The target is the bacterial large ribosomal subunit protein bL17: MPARPRKGRRFGGSSGHQKLMMANLVASLIAAEGITTTEAKAKAMRPIAEKMITKARRGGVHNHRQVVRFLGDREMASKLFDDIGPRYVDRPGGYTRIVKLGPRHGDNAPMARIELV

The starting design is an 80-residue minibinder: DELERLYRSVERLDRAVRRLRGHMAPSTYERLIRRLREFRRLARRRARQGDYTDDDDEMFLIEAEVAGTVQYIRRRIAAQ

The site on the target has a largely uncharged middle, including Ala27, Ser28, Ala31, Ile35 and Met76. Beside it lie Asn24 and the charged stretch Asp73, Arg74 and Glu75, with Lys79, Asp83 and Arg104 farther out. The binder meets it with its second and third helices and the loops leading into them. Each design below mutates the current lead, at first the starting design. All structures and binding effects here come from computation, not measurement.

Problem: Is M24P+I33L+R76K an upgrade over the current lead for binding?

Solution: No, it is predicted to be a large downgrade. In the lead, the binder's loop residue Met24 rests against target Glu75, and Arg76 on the third helix forms a salt bridge with the same glutamate. Binder Ile33 makes no lasting contact. The variant cannot be placed reliably on the target, so the responsible mutation is unclear.

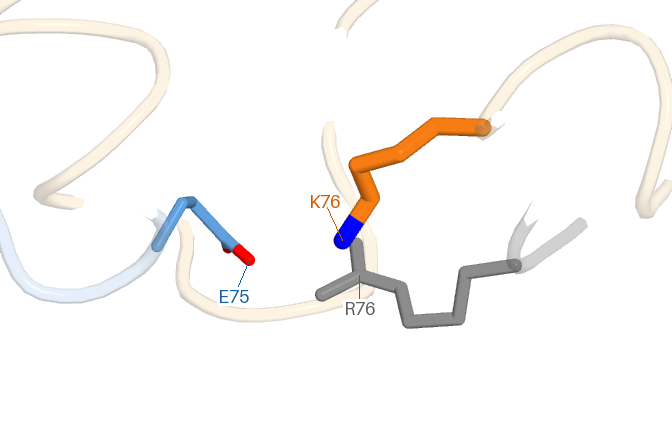
R76K overlaid on the lead's pose near target Glu75, with the old side chain gray, the new one orange and target residues blue. These views use one predicted model apiece and draw its polar contacts as dashes; the discussion ignores those that don't recur across predictions.

Problem: How does Y29F+L61T+A64D stack up against the current lead on binding?

Solution: It is modelled as roughly level, and the lead stays. On the third helix, Thr61 trades leucine's packing against target Ile35 for a hydrogen bond to the backbone of Thr36, perhaps an even exchange. Binder position 64 only grazes the target either way, and position 29 stays out of the interface.

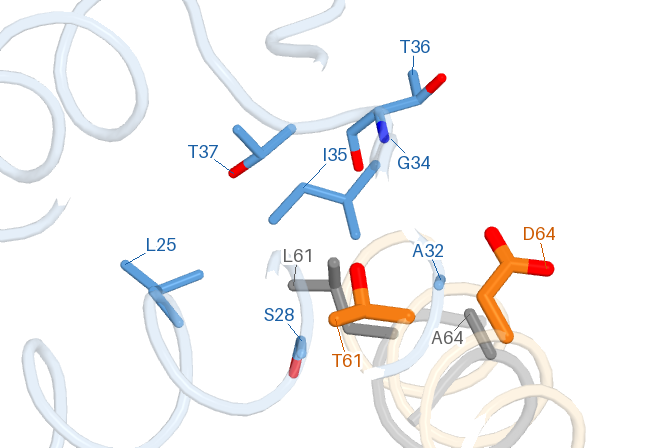
L61T and A64D near target Ala32, Gly34, Ile35 and Thr36.

Problem: What does A64W+E65H+R76N do to affinity for the target?

Solution: It sharply lowers predicted affinity. The binder gives up Glu65, which hydrogen-bonds to target Ser28, and the Arg76 salt bridge to target Glu75. Tryptophan may also be too bulky where alanine brushed target Ala32, but there is no dependable pose to check this against.

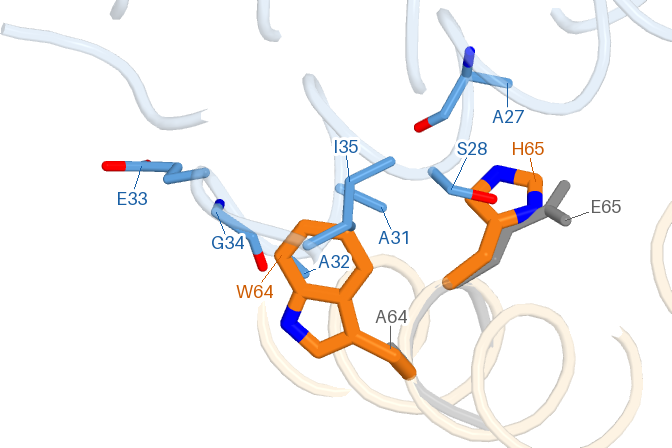
E65H and A64W overlaid on the lead's pose near target Ser28, Ala31 and Ala32.

Problem: Is R31Y+R35L+Y72F an upgrade over the current lead?

Solution: No, the prediction is a steep downgrade, with no clear binding position. In the lead, Arg31 on the second helix pairs with target Asp73 and hydrogen-bonds to Asn24 and the backbone of Leu71. Binder Arg35 leans on target Asn24, and binder Tyr72 on target Met76 and Lys79. Losing arginine's charge and hydrogen bonds at 31 is a plausible cost, though it is not tested alone.

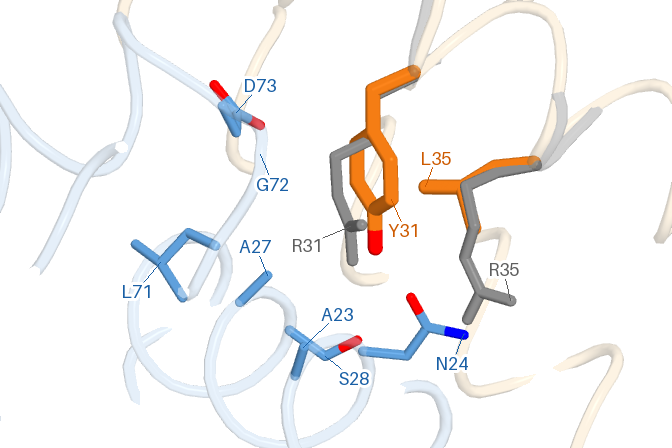
R31Y and R35L overlaid on the lead's pose near target Asn24, Leu71 and Asp73.

Problem: How does A25S+T53G+R76K stack up against the current lead?

Solution: It comes out ahead in predicted binding, and all three mutations carry forward. In the binder's loop, Ser25 keeps alanine's packing against target Arg74 and its backbone hydrogen bond to Glu75, while its hydroxyl adds a bond to that glutamate. Binder Thr28 also gains a hydrogen bond to Glu75. Gly53 loses a glancing touch on target Arg104, and Lys76 does not keep the salt bridge. The richer bonding around Glu75 may outweigh these losses.

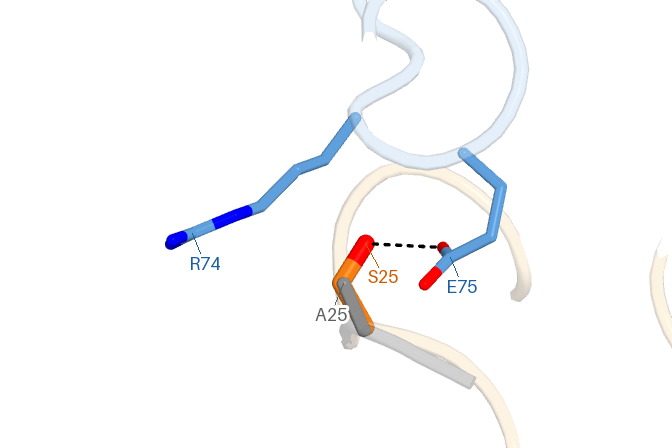
A25S beside target Arg74 and Glu75.

Problem: What does M24N+E65L do to affinity?

Solution: It greatly lowers computed affinity. Asparagine is shorter and more polar than the methionine that lay against target Glu75, and leucine cannot make glutamate's side-chain hydrogen bond to target Ser28. No trustworthy pose emerges, and this design cannot separate the two effects.

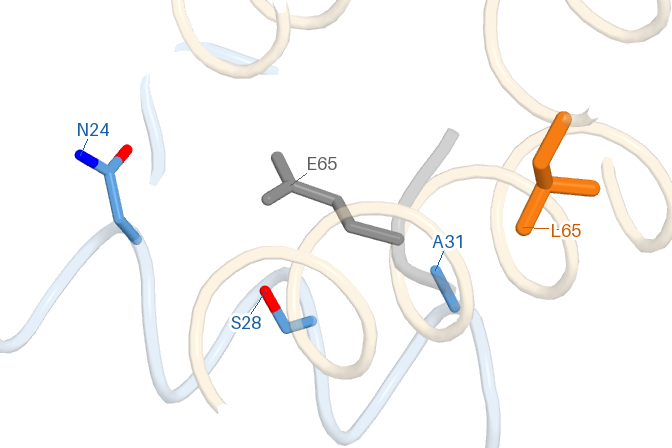
E65L overlaid on the lead's pose near target Asn24, Ser28 and Ala31.

Problem: Is D57K+L61A+Y72I an upgrade over the current lead?

Solution: No, it is a major predicted downgrade. Along the lead's third helix, Asp57 touches target Met111, Leu61 sits against target Ser28 and Ile35, and Tyr72 covers target Glu75, Met76 and Lys79. None of the replacements holds a contact, and the binder sits differently. A reversed charge and two smaller side chains probably remove too much of this helix's support.

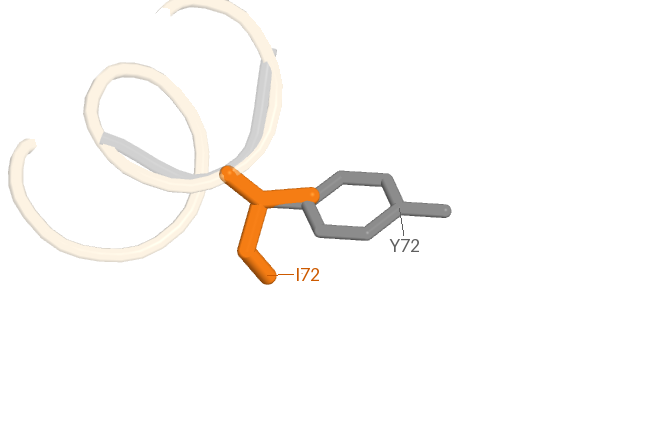
Y72I with the lead overlaid on the new pose, and no target residue near enough to draw.

Problem: How does S27H+R75V stack up against the current lead?

Solution: It falls far behind in modelled binding. Binder Ser27, early in the second helix, hydrogen-bonds to the backbone of target Arg74. Binder Arg75, late in the third, forms a salt bridge with target Asp83. Neither replacement engages the target. Valine does remove a positive charge near target Lys79, but any relief appears too small to compensate.

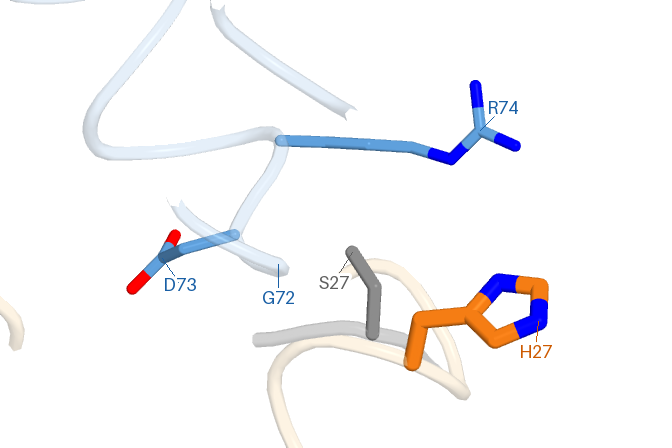
S27H near target Gly72, Asp73 and Arg74.

Problem: What does R35E+Y72N do to affinity?

Solution: It is expected to lower affinity severely, and the binder finds no definite placement. Glutamate reverses the charge of the residue resting on target Asn24. Asparagine replaces a tyrosine that both packs broadly and hydrogen-bonds to the backbone of target Lys79, and it is probably too short for those jobs.

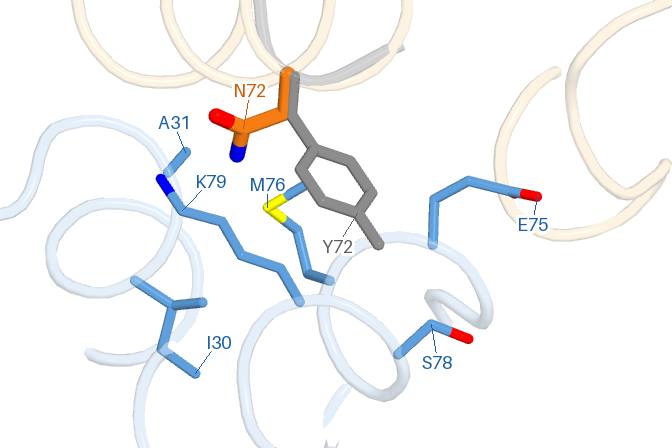
Y72N overlaid on the lead's pose near target Glu75, Met76 and Lys79.

Problem: Is R35G+L61I+A64T an upgrade over the current lead?

Solution: No, it is computed to be a large downgrade. Gly35 loses the contact with target Asn24, Ile61 shifts from target Ser28 and Ile35 to Asn24 and Leu25, and Thr64 settles against Ser28. Despite some new hydrogen bonds elsewhere, binder Ser27 and Thr28 lose bonds to the target's charged stretch. Glycine, a poor helix former, may also loosen the second helix.

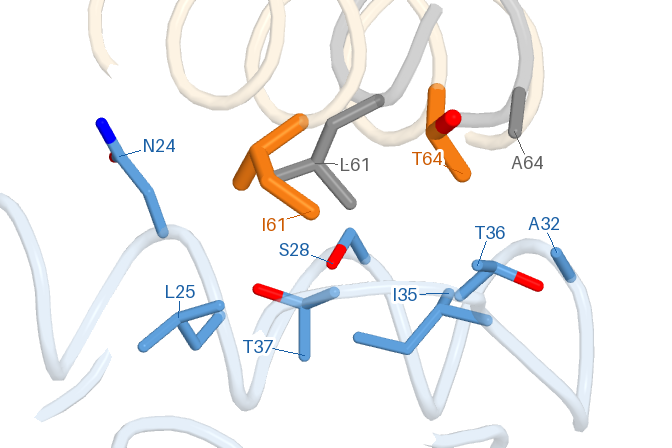
L61I and A64T near target Asn24, Leu25, Ser28 and Ile35.

Problem: How does S25A+E30R+T69L stack up against the current lead?

Solution: It is behind in predicted binding. Leu69 on the third helix reaches target Glu75 as well as Met76, and binder position 30 makes no contact before or after. Ala25, however, only skims Glu75 where serine bonded to it, and binder Ser27 and Thr28 lose their bonds to the backbone of target Arg74. The extra packing seems not to repay the weakened polar network.

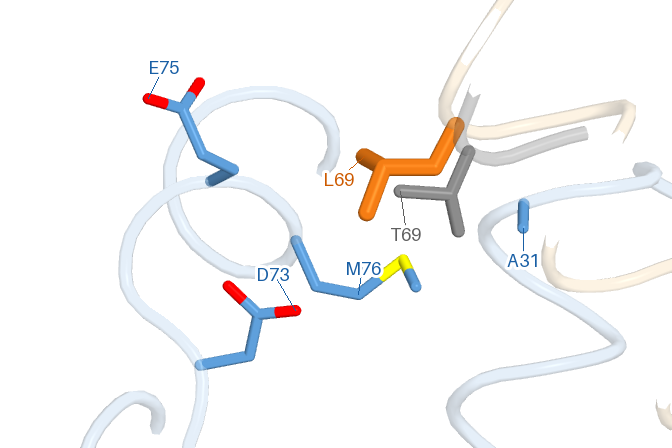
T69L near target Glu75 and Met76.

Problem: What does M24Q+Y72H do to affinity?

Solution: It lowers modelled affinity by a wide margin. In the lead, binder Met24 and Tyr72 both lie against target Glu75, with the tyrosine extending over Met76 and Lys79. The more polar replacements may pack less well, though the variant's pose is too uncertain to show it.

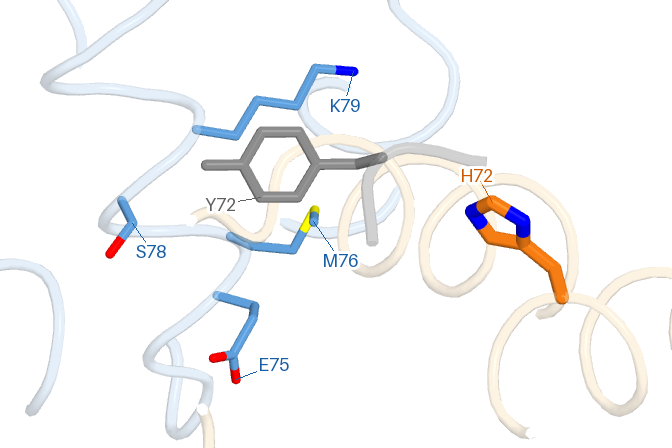
Y72H overlaid on the lead's pose near target Glu75, Met76, Ser78 and Lys79.

Problem: Is S27D+E65L an upgrade over the current lead?

Solution: Yes, it is a predicted upgrade, and both mutations carry forward. Asp27 exchanges serine's bond to the backbone of target Arg74 for packing and a salt bridge with that arginine. Leu65 gives up the hydrogen bond to target Ser28 but lies against both Ala27 and Ser28, a surface that plausibly suits a nonpolar side chain. Neither mutation can take sole credit. Since E65L also appears in the much poorer M24N+E65L, either M24N does the damage there or leucine's value depends on its partners.

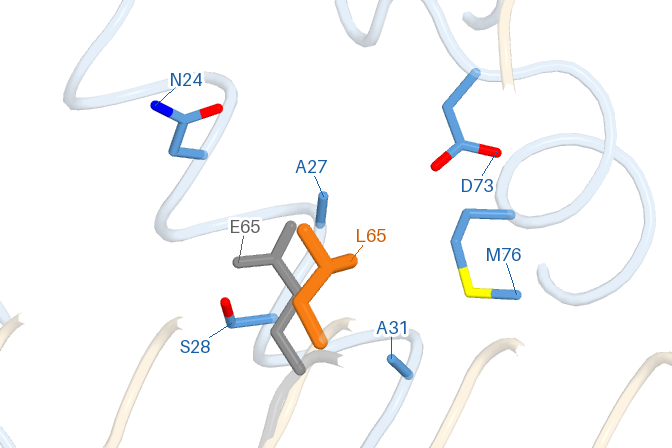
E65L near target Ala27, Ser28, Ala31 and Met76.

Problem: How does M24Y+G68F+R75N stack up against the current lead?

Solution: It is predicted to trail far behind, with no reliable pose. Binder Gly68 on the third helix just brushes target Ala31, so a phenyl ring may not fit there. The design also replaces the methionine against target Glu75 and removes the charge that pairs with target Asp83.

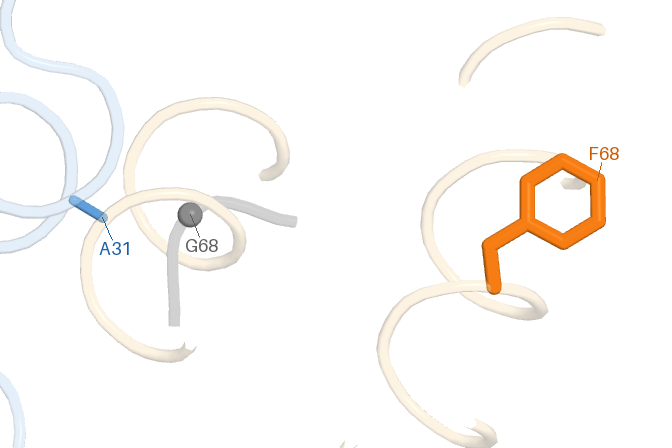
G68F overlaid on the lead's pose near target Ala31.

Problem: What does R35L+D51E+L65K do to affinity?

Solution: It lowers predicted affinity steeply. Lys65 gains a salt bridge with target Asp73 but loses leucine's contact with Ala27. Leu35 does not hold target Asn24, and binder loop position 51 remains uninvolved. Binder Met24 and Ser25 also lose contacts at target Arg74 and Glu75, which suggests that a new salt bridge cannot make up for a disturbed loop and lost packing.

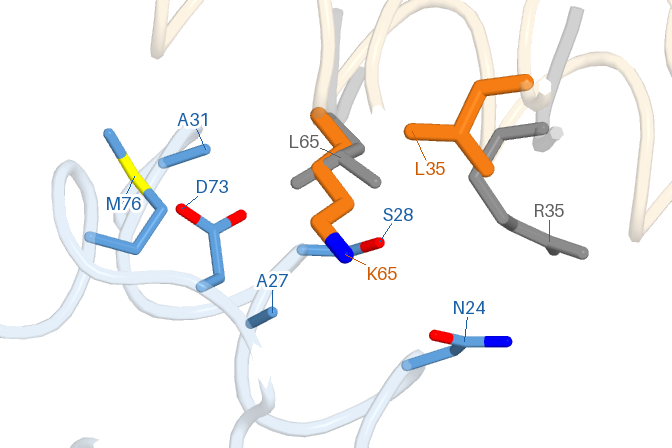
L65K and R35L near target Asn24, Ala27, Ser28 and Asp73.

Problem: Is R35E+Y72S an upgrade over the current lead?

Solution: No, it is modelled as a severe downgrade, without a settled pose. The lead's Tyr72 spans target Met76, Ser78 and Lys79, a surface serine is probably too small to cover. Replacing binder Arg35, next to target Asn24, with an acid may add to the loss.

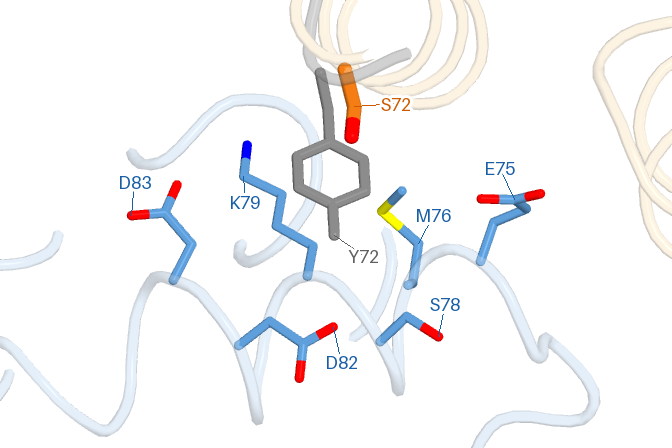
Y72S near target Met76, Ser78 and Lys79.

Problem: How does M24R+G68N stack up against the current lead?

Solution: It lands far behind in computed binding. Arginine could in principle pair with target Glu75, which methionine touches in the lead, but no credible pose supports that. Asparagine at binder position 68 may crowd target Ala31, as suspected for phenylalanine, although both designs also change Met24.

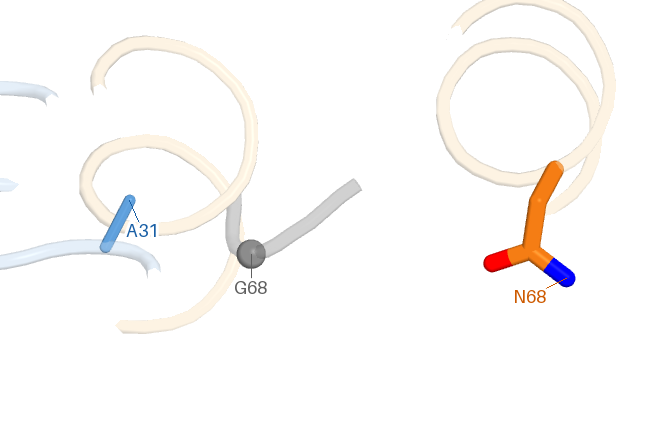
G68N overlaid on the lead's pose near target Ala31.

Problem: What does M24V+R31E do to affinity?

Solution: It lowers predicted affinity. Val24 loses touch with target Glu75. Glu31 keeps none of arginine's hydrogen bonds to target Asn24 and the backbones of Ala23 and Leu71, and it may be repelled by Asp73. Binder Arg35 now pairs with that aspartate, but binder Ser25 loses its hold on target Arg74 and Glu75.

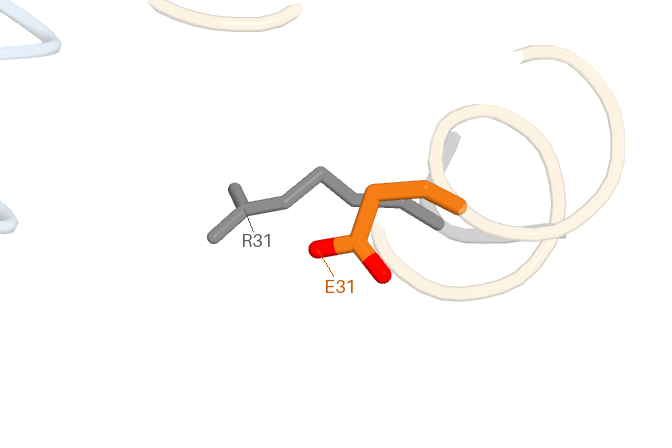
R31E with the lead overlaid on the new pose, and no target residue near enough to draw.

The best design overall carries A25S+S27D+T53G+E65L+R76K and is predicted to bind far better than the start, in a well-defined pose: DELERLYRSVERLDRAVRRLRGHMSPDTYERLIRRLREFRRLARRRARQGDYGDDDDEMFLIEALVAGTVQYIRRKIAAQ

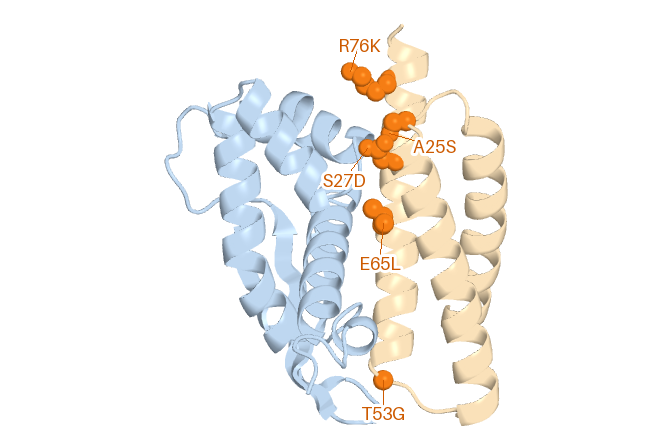
The whole final complex, with the target pale blue, the binder pale orange and the side chains that differ from the start as orange spheres.

The predictions favor a binder that meets the target's charged stretch with matching polar groups: a small hydroxyl at 25 for Glu75, an acid at 27 for Arg74, and threonine at 28 for Asp73 and Glu75. Around these, they favor keeping binder Met24 against target Glu75 and the long arginines at 31 and 35 against target Asn24.

On the third helix, they favor leucines at 61 and 65 over the target's uncharged middle, glycine at 68 opposite target Ala31, and Thr69 and the broad ring of Tyr72 against target Met76. At the edges, binder Asp54 and Asp57 pair with target Arg104, and binder Arg75 with target Asp83.

The predictions disfavor designs that replace binder Met24, Arg31, Arg35, Tyr72 or Arg75, add bulk at 68, or gain contacts elsewhere while loosening the hold on target Arg74 and Glu75. Because every design changes several residues at once, these preferences are firmer as a pattern than at any single position.